# Binder edits at the interface with a DUF1877 family protein

The target was a DUF1877 family protein from Alteromonadales.

Target sequence: MISRMSMNGNYLPVTEEDLNKLLDDPDLLSDFLYEEKEEEIIEIDKAWHAIHYTLNERKWEGIEPLFNVVLGGEQISEEDIGYGPARSLLPKQVSEVSNALTKIEEKDFRAKFNSEELIKHDIYPQLWDDNIETLDYVSTFYNDVRSAFIKASDQKMAMILFLN

Starting binder: SKEEKHRAARVFMLFKSVESLIEQIKELITPGQKEIIEIVETIEKILEEAKNMPLEEAEKILKESVSTLEKALAELEQ

Folding the sequences together gives this model.
């Protein structure tokens, strides 16, 4: 089985107005992400699947709002922008995620983290172990995701999620 | 700093990624595939040297190493 060590998680807060323009004309998405908004993308490296599992306790499933942190949202188009199409969350969904993540501080996330479960369930990129640096890696990027959703919610923004 | 903490985290994962890709390639490689053998040997040397590089330099060379190894692995699996 081929291992994909280049699947990086990304978040971009966007205004609802800009999201609506992208939904109306998805061909604009690549230039919007990489020419207009590139500096605003929150990059979380390869932590996305471990974050999902830690929050939802399932490999690919979960319940809103925590499902929406990594794997949720509506596909913007069929266009593959790296590792699948980009997905979006509306401002109300961002607010619901933010409310949930406010209650899960980095210390709470660290307490939930379970490398044995990540190994057992074959969580991407299949490099999990008991080392403290591994926990530090995932929890650092969890804090970035948490902060991104809280900030986006405070600004009443939508969110674009994608893997590249 | 925060930037250094994030870079250290990325470099940590890059080291693990390179090590894993080398292991996977070694399970598939045969003696006749000399180009891929030389790639692996070169990157093994890079991996050792990267342990003593500044994090910014290590990040760049390890990203390159991952890309090179992924291409080699894809060729072996075709």
């Amino acid at each position: 089985m081929i291992s994909r060590m280049s699947m990086n998680g990304n978040y971009l807060p966007v205004t609802e107005e800009d999201l609506n323009k992208l939904l109306d004309d998805p061909d604009l998405l690549s230039d919007f992400l990489y020419e207009e908004k590139e500096e605003e993308i929150i990059e979380i490296d390869k932590a996305w699947h471990a974050i999902h599992y830690t929050l939802n306790e399932r490999k690919w499933e979960g319940i809103e709002p925590l499902f929406n942190v990594v794997l949720g949202g509506e596909q913007i188009s069929e266009e593959d922008i790296g590792y699948g199409p980009a997905r979006s969350l509306l401002p109300k969904q961002v607010s619901e995620v933010s409310n949930a993540l406010t209650k899960i501080e980095e210390k709470d996330f660290r307490a939930k983290f379970n490398s044995e479960e990540l190994i057992k369930h074959d969580i991407y990129p299949q490099l999990w172990d008991d080392n403290i640096e591994t926990l530090d890696y995932v929890s650092t990027f969890y804090n970035d995701v948490r902060s991104a959703f809280i900030k986006a919610s405070d600004q009443k923004m939508a969110m674009i999620l994608f893997l590249n | 700093s925060k930037e250094e903490k994030h870079r250290a985290a990325r470099v940590f994962m890059l080291f693990k990624s390179v090590e894993s890709l080398i292991e996977q390639i070694k399970e598939l490689i045969t003696p006749g595939q000399k180009e891929i053998i030389e790639i692996v040997e070169t990157i093994e040397k890079i991996l050792e040297e990267a342990k003593n590089m500044p994090l910014e330099e290590a990040e760049k060379i390890l990203k390159e190493s991952v890309s090179t190894l992924e291409k080699a692995l894809a060729e072996l699996e075709q």

All structures and binding outcomes were computer predictions rather than measurements.

## The middle of helix 1 and the end of helix 3

After the binder edit Met13His, predicted affinity fell far below that of the starting design, which remained the current lead. Met13, in helix 1, had packed against the target's Leu127, Trp128 and Tyr137, whereas the variant could not be placed reliably on the target. This hydrophobic patch probably suited a flexible, nonpolar chain better than a polar ring.

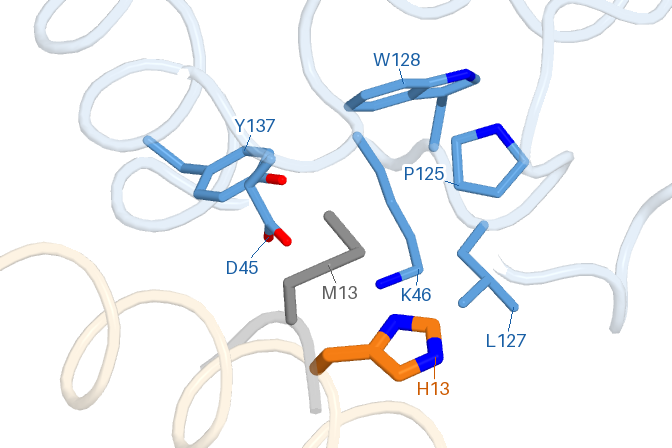
Met13His near the target's Leu127, Trp128 and Tyr137, with the old side chain in gray, the new one in orange and target residues in blue. Dashes in these pictures mark polar contacts in a single prediction; the text counts only contacts that most of the models share.

The computed effect of Glu77Leu was positive for binding, and this variant became the current lead. Both side chains, at the end of helix 3, packed on the target's Ile2. Leucine plausibly made a better neighbor for isoleucine than a charged carboxylate did.

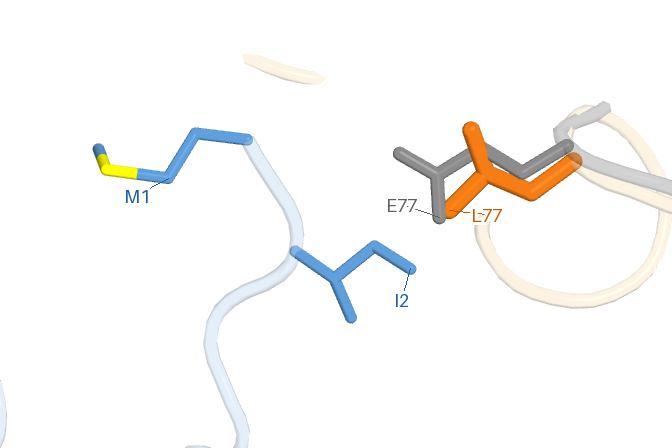
Glu77Leu beside the target's Met1 and Ile2.

The Ala9Leu variant was predicted to bind more avidly than the current lead and replaced it, carrying Leu77 forward. In helix 1, alanine had touched the target's Tyr137 and Phe141, while leucine lay against Asp136, Tyr137 and Thr140. Its broader coverage of the target helix apparently outweighed contacts lost by the binder's Lys5, Phe12 and Met13, with Thr140, Tyr137 and Lys46 respectively.

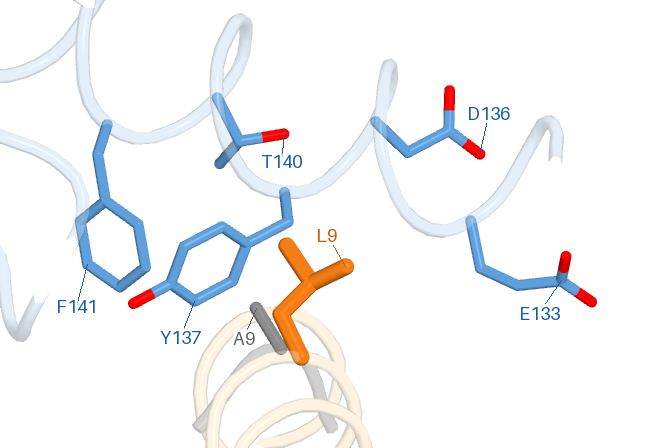
Ala9Leu with the target's Asp136, Tyr137, Thr140 and Phe141.

Met13Lys appeared to impair predicted binding severely and was dropped. Lysine kept methionine's packing partners, added the target's Pro125 and hydrogen-bonded to the backbone of Leu127. However, the binder's Lys16 lost both its own bond to that backbone and its packing on Leu127. As with histidine, a polar group seemed costly in this hydrophobic patch.

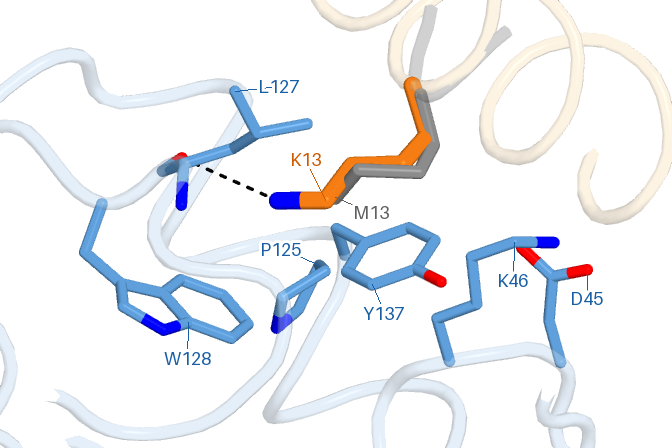
Met13Lys among the target's Pro125, Leu127, Trp128 and Tyr137.

## Along helix 1

With Lys5His, the binder showed parity in predicted affinity with the current lead, which was retained. Lysine and histidine each only grazed the target's Thr140, consistent with a position at the rim of the interface.

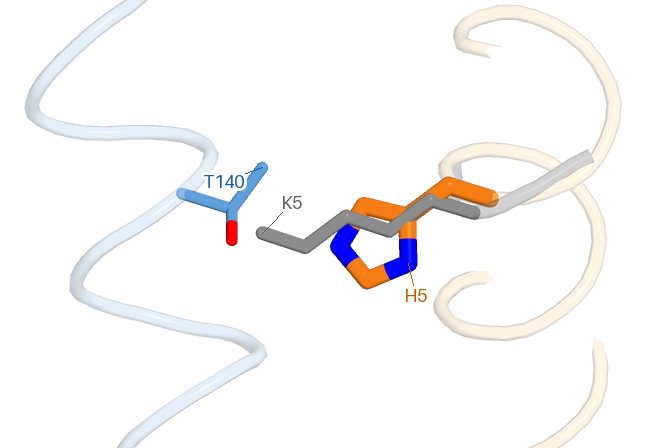
Lys5His beside the target's Thr140.

For Arg10Met, the computed outcome was negative for binding, and the edit was not kept. Arginine had packed on the target's Asp45; methionine did the same and also reached Phe141. The extra nonpolar contact may not have made up for removing a positive charge next to an aspartate, although no salt bridge had been modelled there.

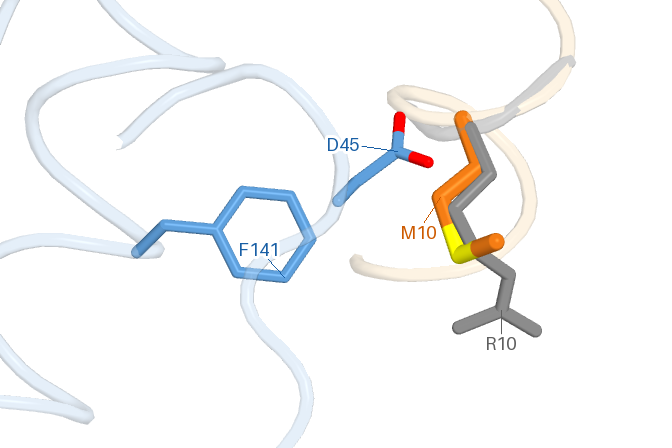
Arg10Met with the target's Asp45 and Phe141.

The Phe12Lys variant was expected to bind less avidly than the current lead, so Phe12 stayed. The ring had rested on the target's Glu133 and Thr134. Lysine packed on Glu133 and formed a salt bridge with it, but lost Thr134. An exposed ion pair competes with water and was probably worth less than the ring's packing.

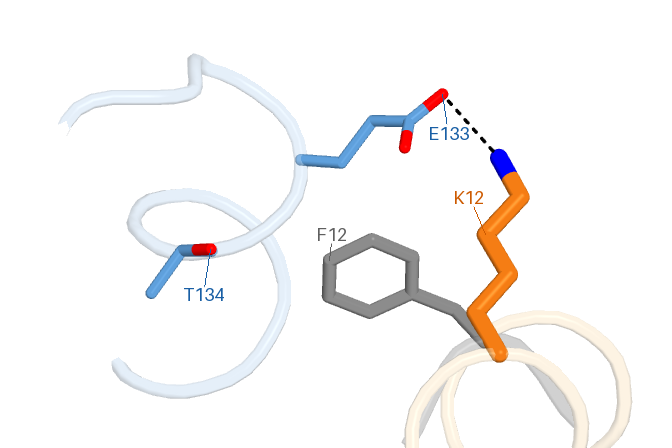
Phe12Lys against the target's Glu133 and Thr134.

Lys5Val appeared to weaken modelled binding greatly and was discarded. The binder shifted on the target, and the faint lysine contact with Thr140 gave way to equally faint valine contacts with the target's Met5 and Tyr83. The binder's Glu70 also lost its hydrogen bond to the Met5 backbone. Valine's low helix propensity may have contributed, but the original contact did not explain so large an effect.

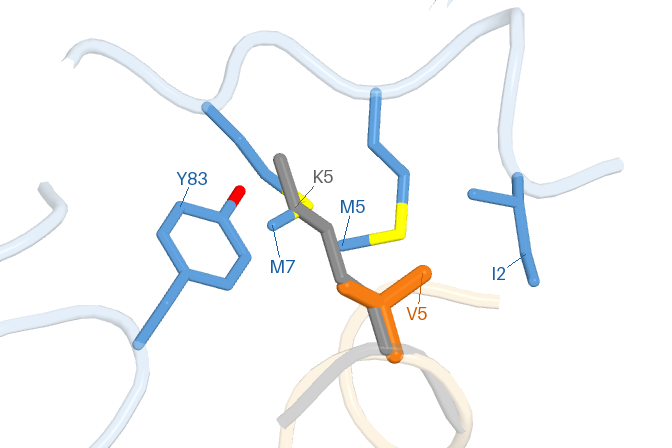
Lys5Val with the target's Ile2, Met5, Met7 and Tyr83, the old binder laid onto the new pose.

Following Phe12Trp, the binder showed a loss in predicted affinity, and the current lead stood. Tryptophan kept the target's Glu133 and Thr134 and added Tyr137, while the binder's Met13 gained Lys46. However, Leu9 lost the target's Asp136, Met13 lost Leu127, and Lys16 lost its bond to the Leu127 backbone. The larger ring seemed to unsettle its neighbors, suggesting that phenylalanine offered enough packing without excess bulk.

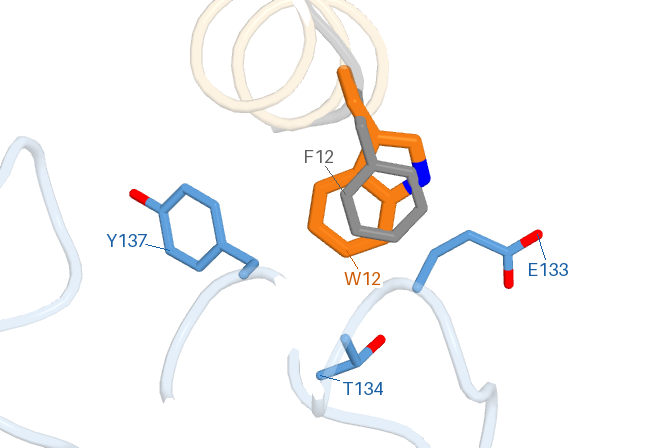
Phe12Trp with the target's Glu133, Thr134 and Tyr137.

The calculation for Leu9Met came out unfavorable for binding, and leucine was retained. Methionine kept the target's Asp136 and Tyr137 but exchanged Thr140 for Phe141, and the binder's Phe12 and Met13 regained Tyr137 and Lys46. This resembled the arrangement with alanine, so leucine's branched shape and its reach to Thr140 may have distinguished it from both.

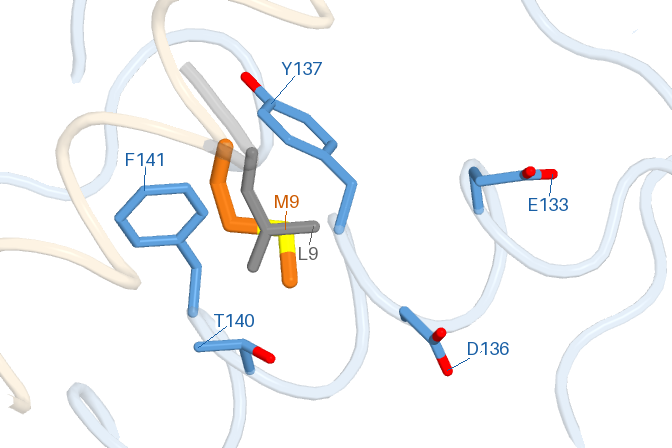
Leu9Met with the target's Asp136, Tyr137, Thr140 and Phe141.

The Arg10Asn variant was predicted to bind far less avidly than the current lead and was set aside. Where arginine had packed on the target's Asp45, asparagine merely brushed Asp45 and Phe141. The binder's Phe12 gained Tyr137, but Leu9 lost Asp136. Methionine had given up the charge, and asparagine gave up length as well, which could account for its larger penalty.

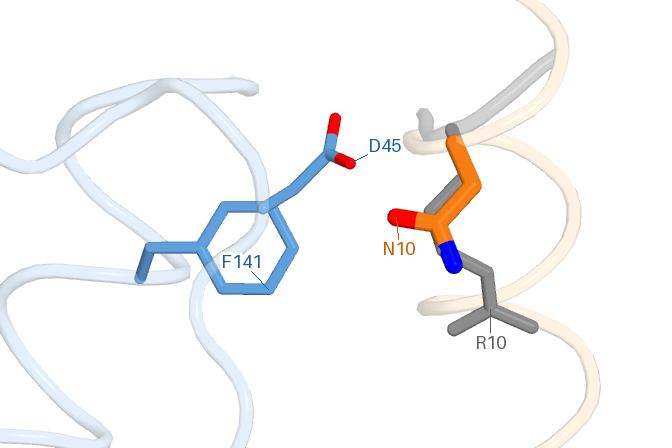
Arg10Asn near the target's Asp45 and Phe141.

Lys5Tyr appeared to have little effect on computed binding and was not adopted. Tyrosine turned a glancing contact with the target's Thr140 into firmer packing. As with histidine, this rim position accepted a ring without evident benefit.

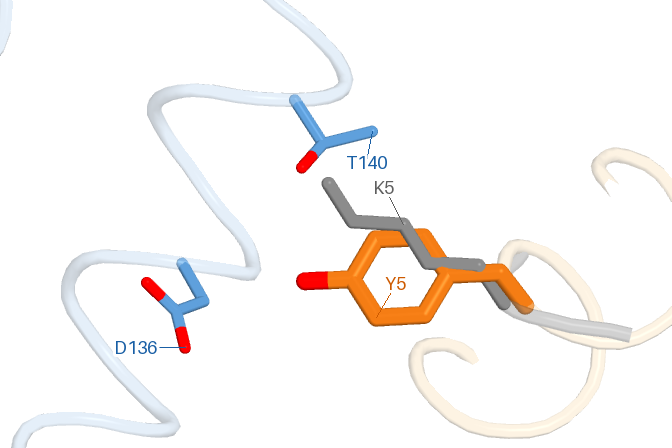
Lys5Tyr beside the target's Asp136 and Thr140.

## Contacts with the target's loops

After Ala74Asp, predicted affinity remained about level with the current lead, which was kept. Alanine, in helix 3, had made no lasting contact, whereas aspartate formed a salt bridge with the target's Arg4. The cost of drawing both charges away from water may have cancelled their attraction.

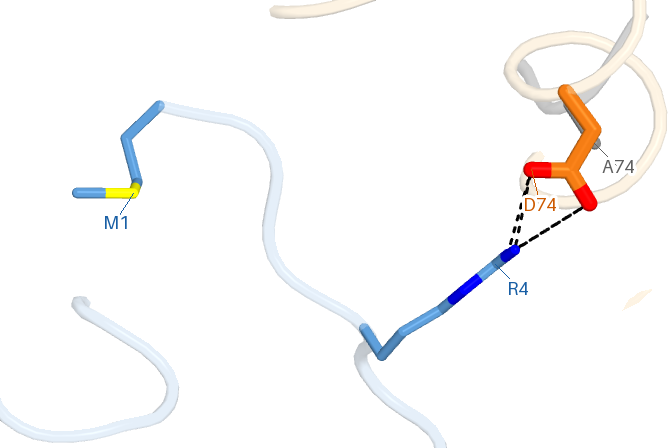
Ala74Asp near the target's Met1 and Arg4.

Computed against the current lead, Lys16Tyr was negative for binding and was not carried forward. Lys16, in helix 1, had packed on the target's Leu127, hydrogen-bonded to its backbone and formed a salt bridge with Asp129. Tyrosine packed on both residues and hydrogen-bonded to Asp129 and Asn131, while the binder's Phe12 gained Tyr137. These neutral contacts apparently fell short of the salt bridge and backbone bond they replaced.

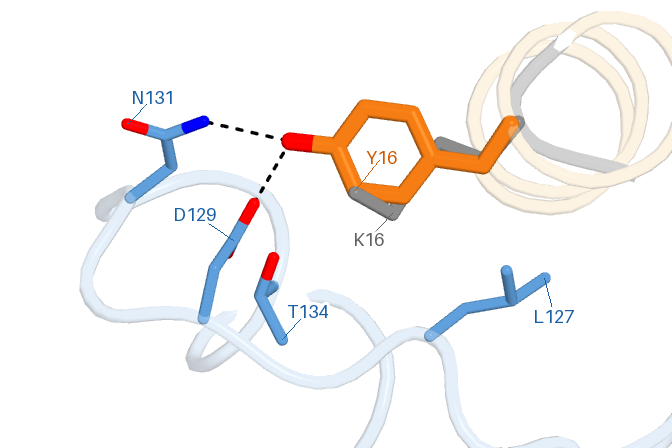
Lys16Tyr with the target's Leu127, Asp129, Asn131 and Thr134.

The Lys16Val variant was expected to bind much less avidly than the current lead and was also dropped. Valine kept only the packing on the target's Leu127. Although the binder's Phe12 gained Tyr137, Leu9 lost Asp136, Met13 lost Leu127, and Glu70 lost its hydrogen bond to the target's Ser6. Unlike tyrosine, valine offered no substitute polar contacts, which probably deepened the loss.

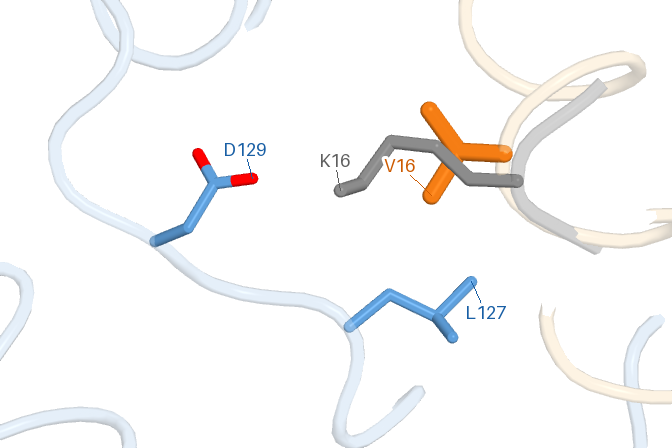
Lys16Val beside the target's Leu127 and Asp129.

Glu70Leu appeared to impair predicted binding sharply, leaving the current lead in place. From helix 3, glutamate had packed on the target's Ser3 and Met5 and hydrogen-bonded to Ser3, Ser6 and the Met5 backbone. Leucine touched only Ile2, and the binder's Ser17 lost its contact with Met5. The carboxylate probably anchored the target's N-terminal segment in a way that a hydrocarbon could not.

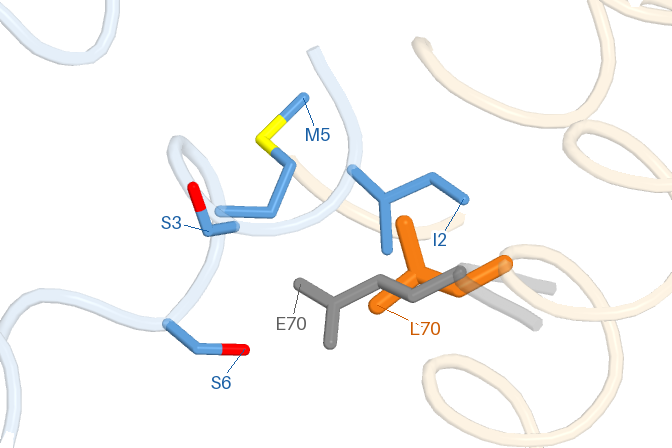
Glu70Leu with the target's Ile2, Ser3, Met5 and Ser6.

## The whole interface

The best design overall combined Ala9Leu and Glu77Leu. It was predicted to bind far better than the starting design, with a confidently modelled interface.

Final binder: SKEEKHRALRVFMLFKSVESLIEQIKELITPGQKEIIEIVETIEKILEEAKNMPLEEAEKILKESVSTLEKALAELLQ

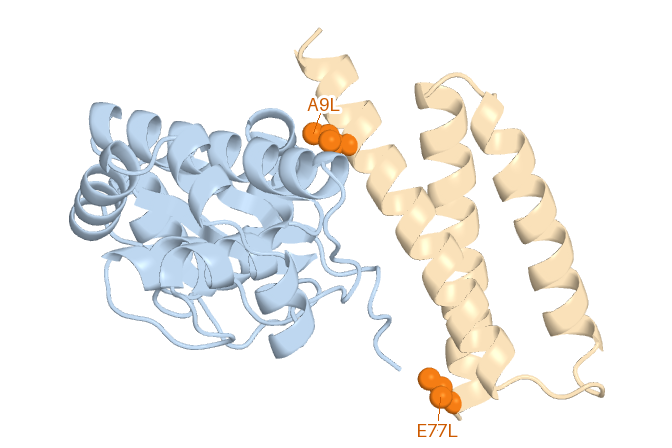
The final complex, with the target in pale blue, the binder in pale orange and the side chains that differ from the start as orange spheres.

The predictions favored a binder whose helix 1 carried most of the interface, with closely fitted hydrophobic side chains: leucine at position 9 against the target's Asp136, Tyr137 and Thr140, phenylalanine at 12 on Glu133 and Thr134, and methionine at 13 among Leu127, Trp128 and Tyr137. They also favored long, positively charged residues on either side, Arg10 by the target's Asp45 and Lys16 at Leu127 and Asp129. The binder's His6 packed on Thr140, Phe141 and Asp144 and hydrogen-bonded to the last, while Ser17 and Leu21 met the target's Met5, but these three positions were not varied.

On helix 3, the predictions favored a hydrogen-bonding glutamate at 70 for the target's N-terminal segment. Leucine was preferred at 77, although its contact with Ile2 did not feature in the final interface.

The changes to avoid were polar residues at 13, lysine or a bulkier ring at 12, methionine or alanine at 9, valine at 5, and loss of the charged side chains at 10, 16 or 70. Extra contacts at the rim, from positions 5 and 74, brought no predicted gain.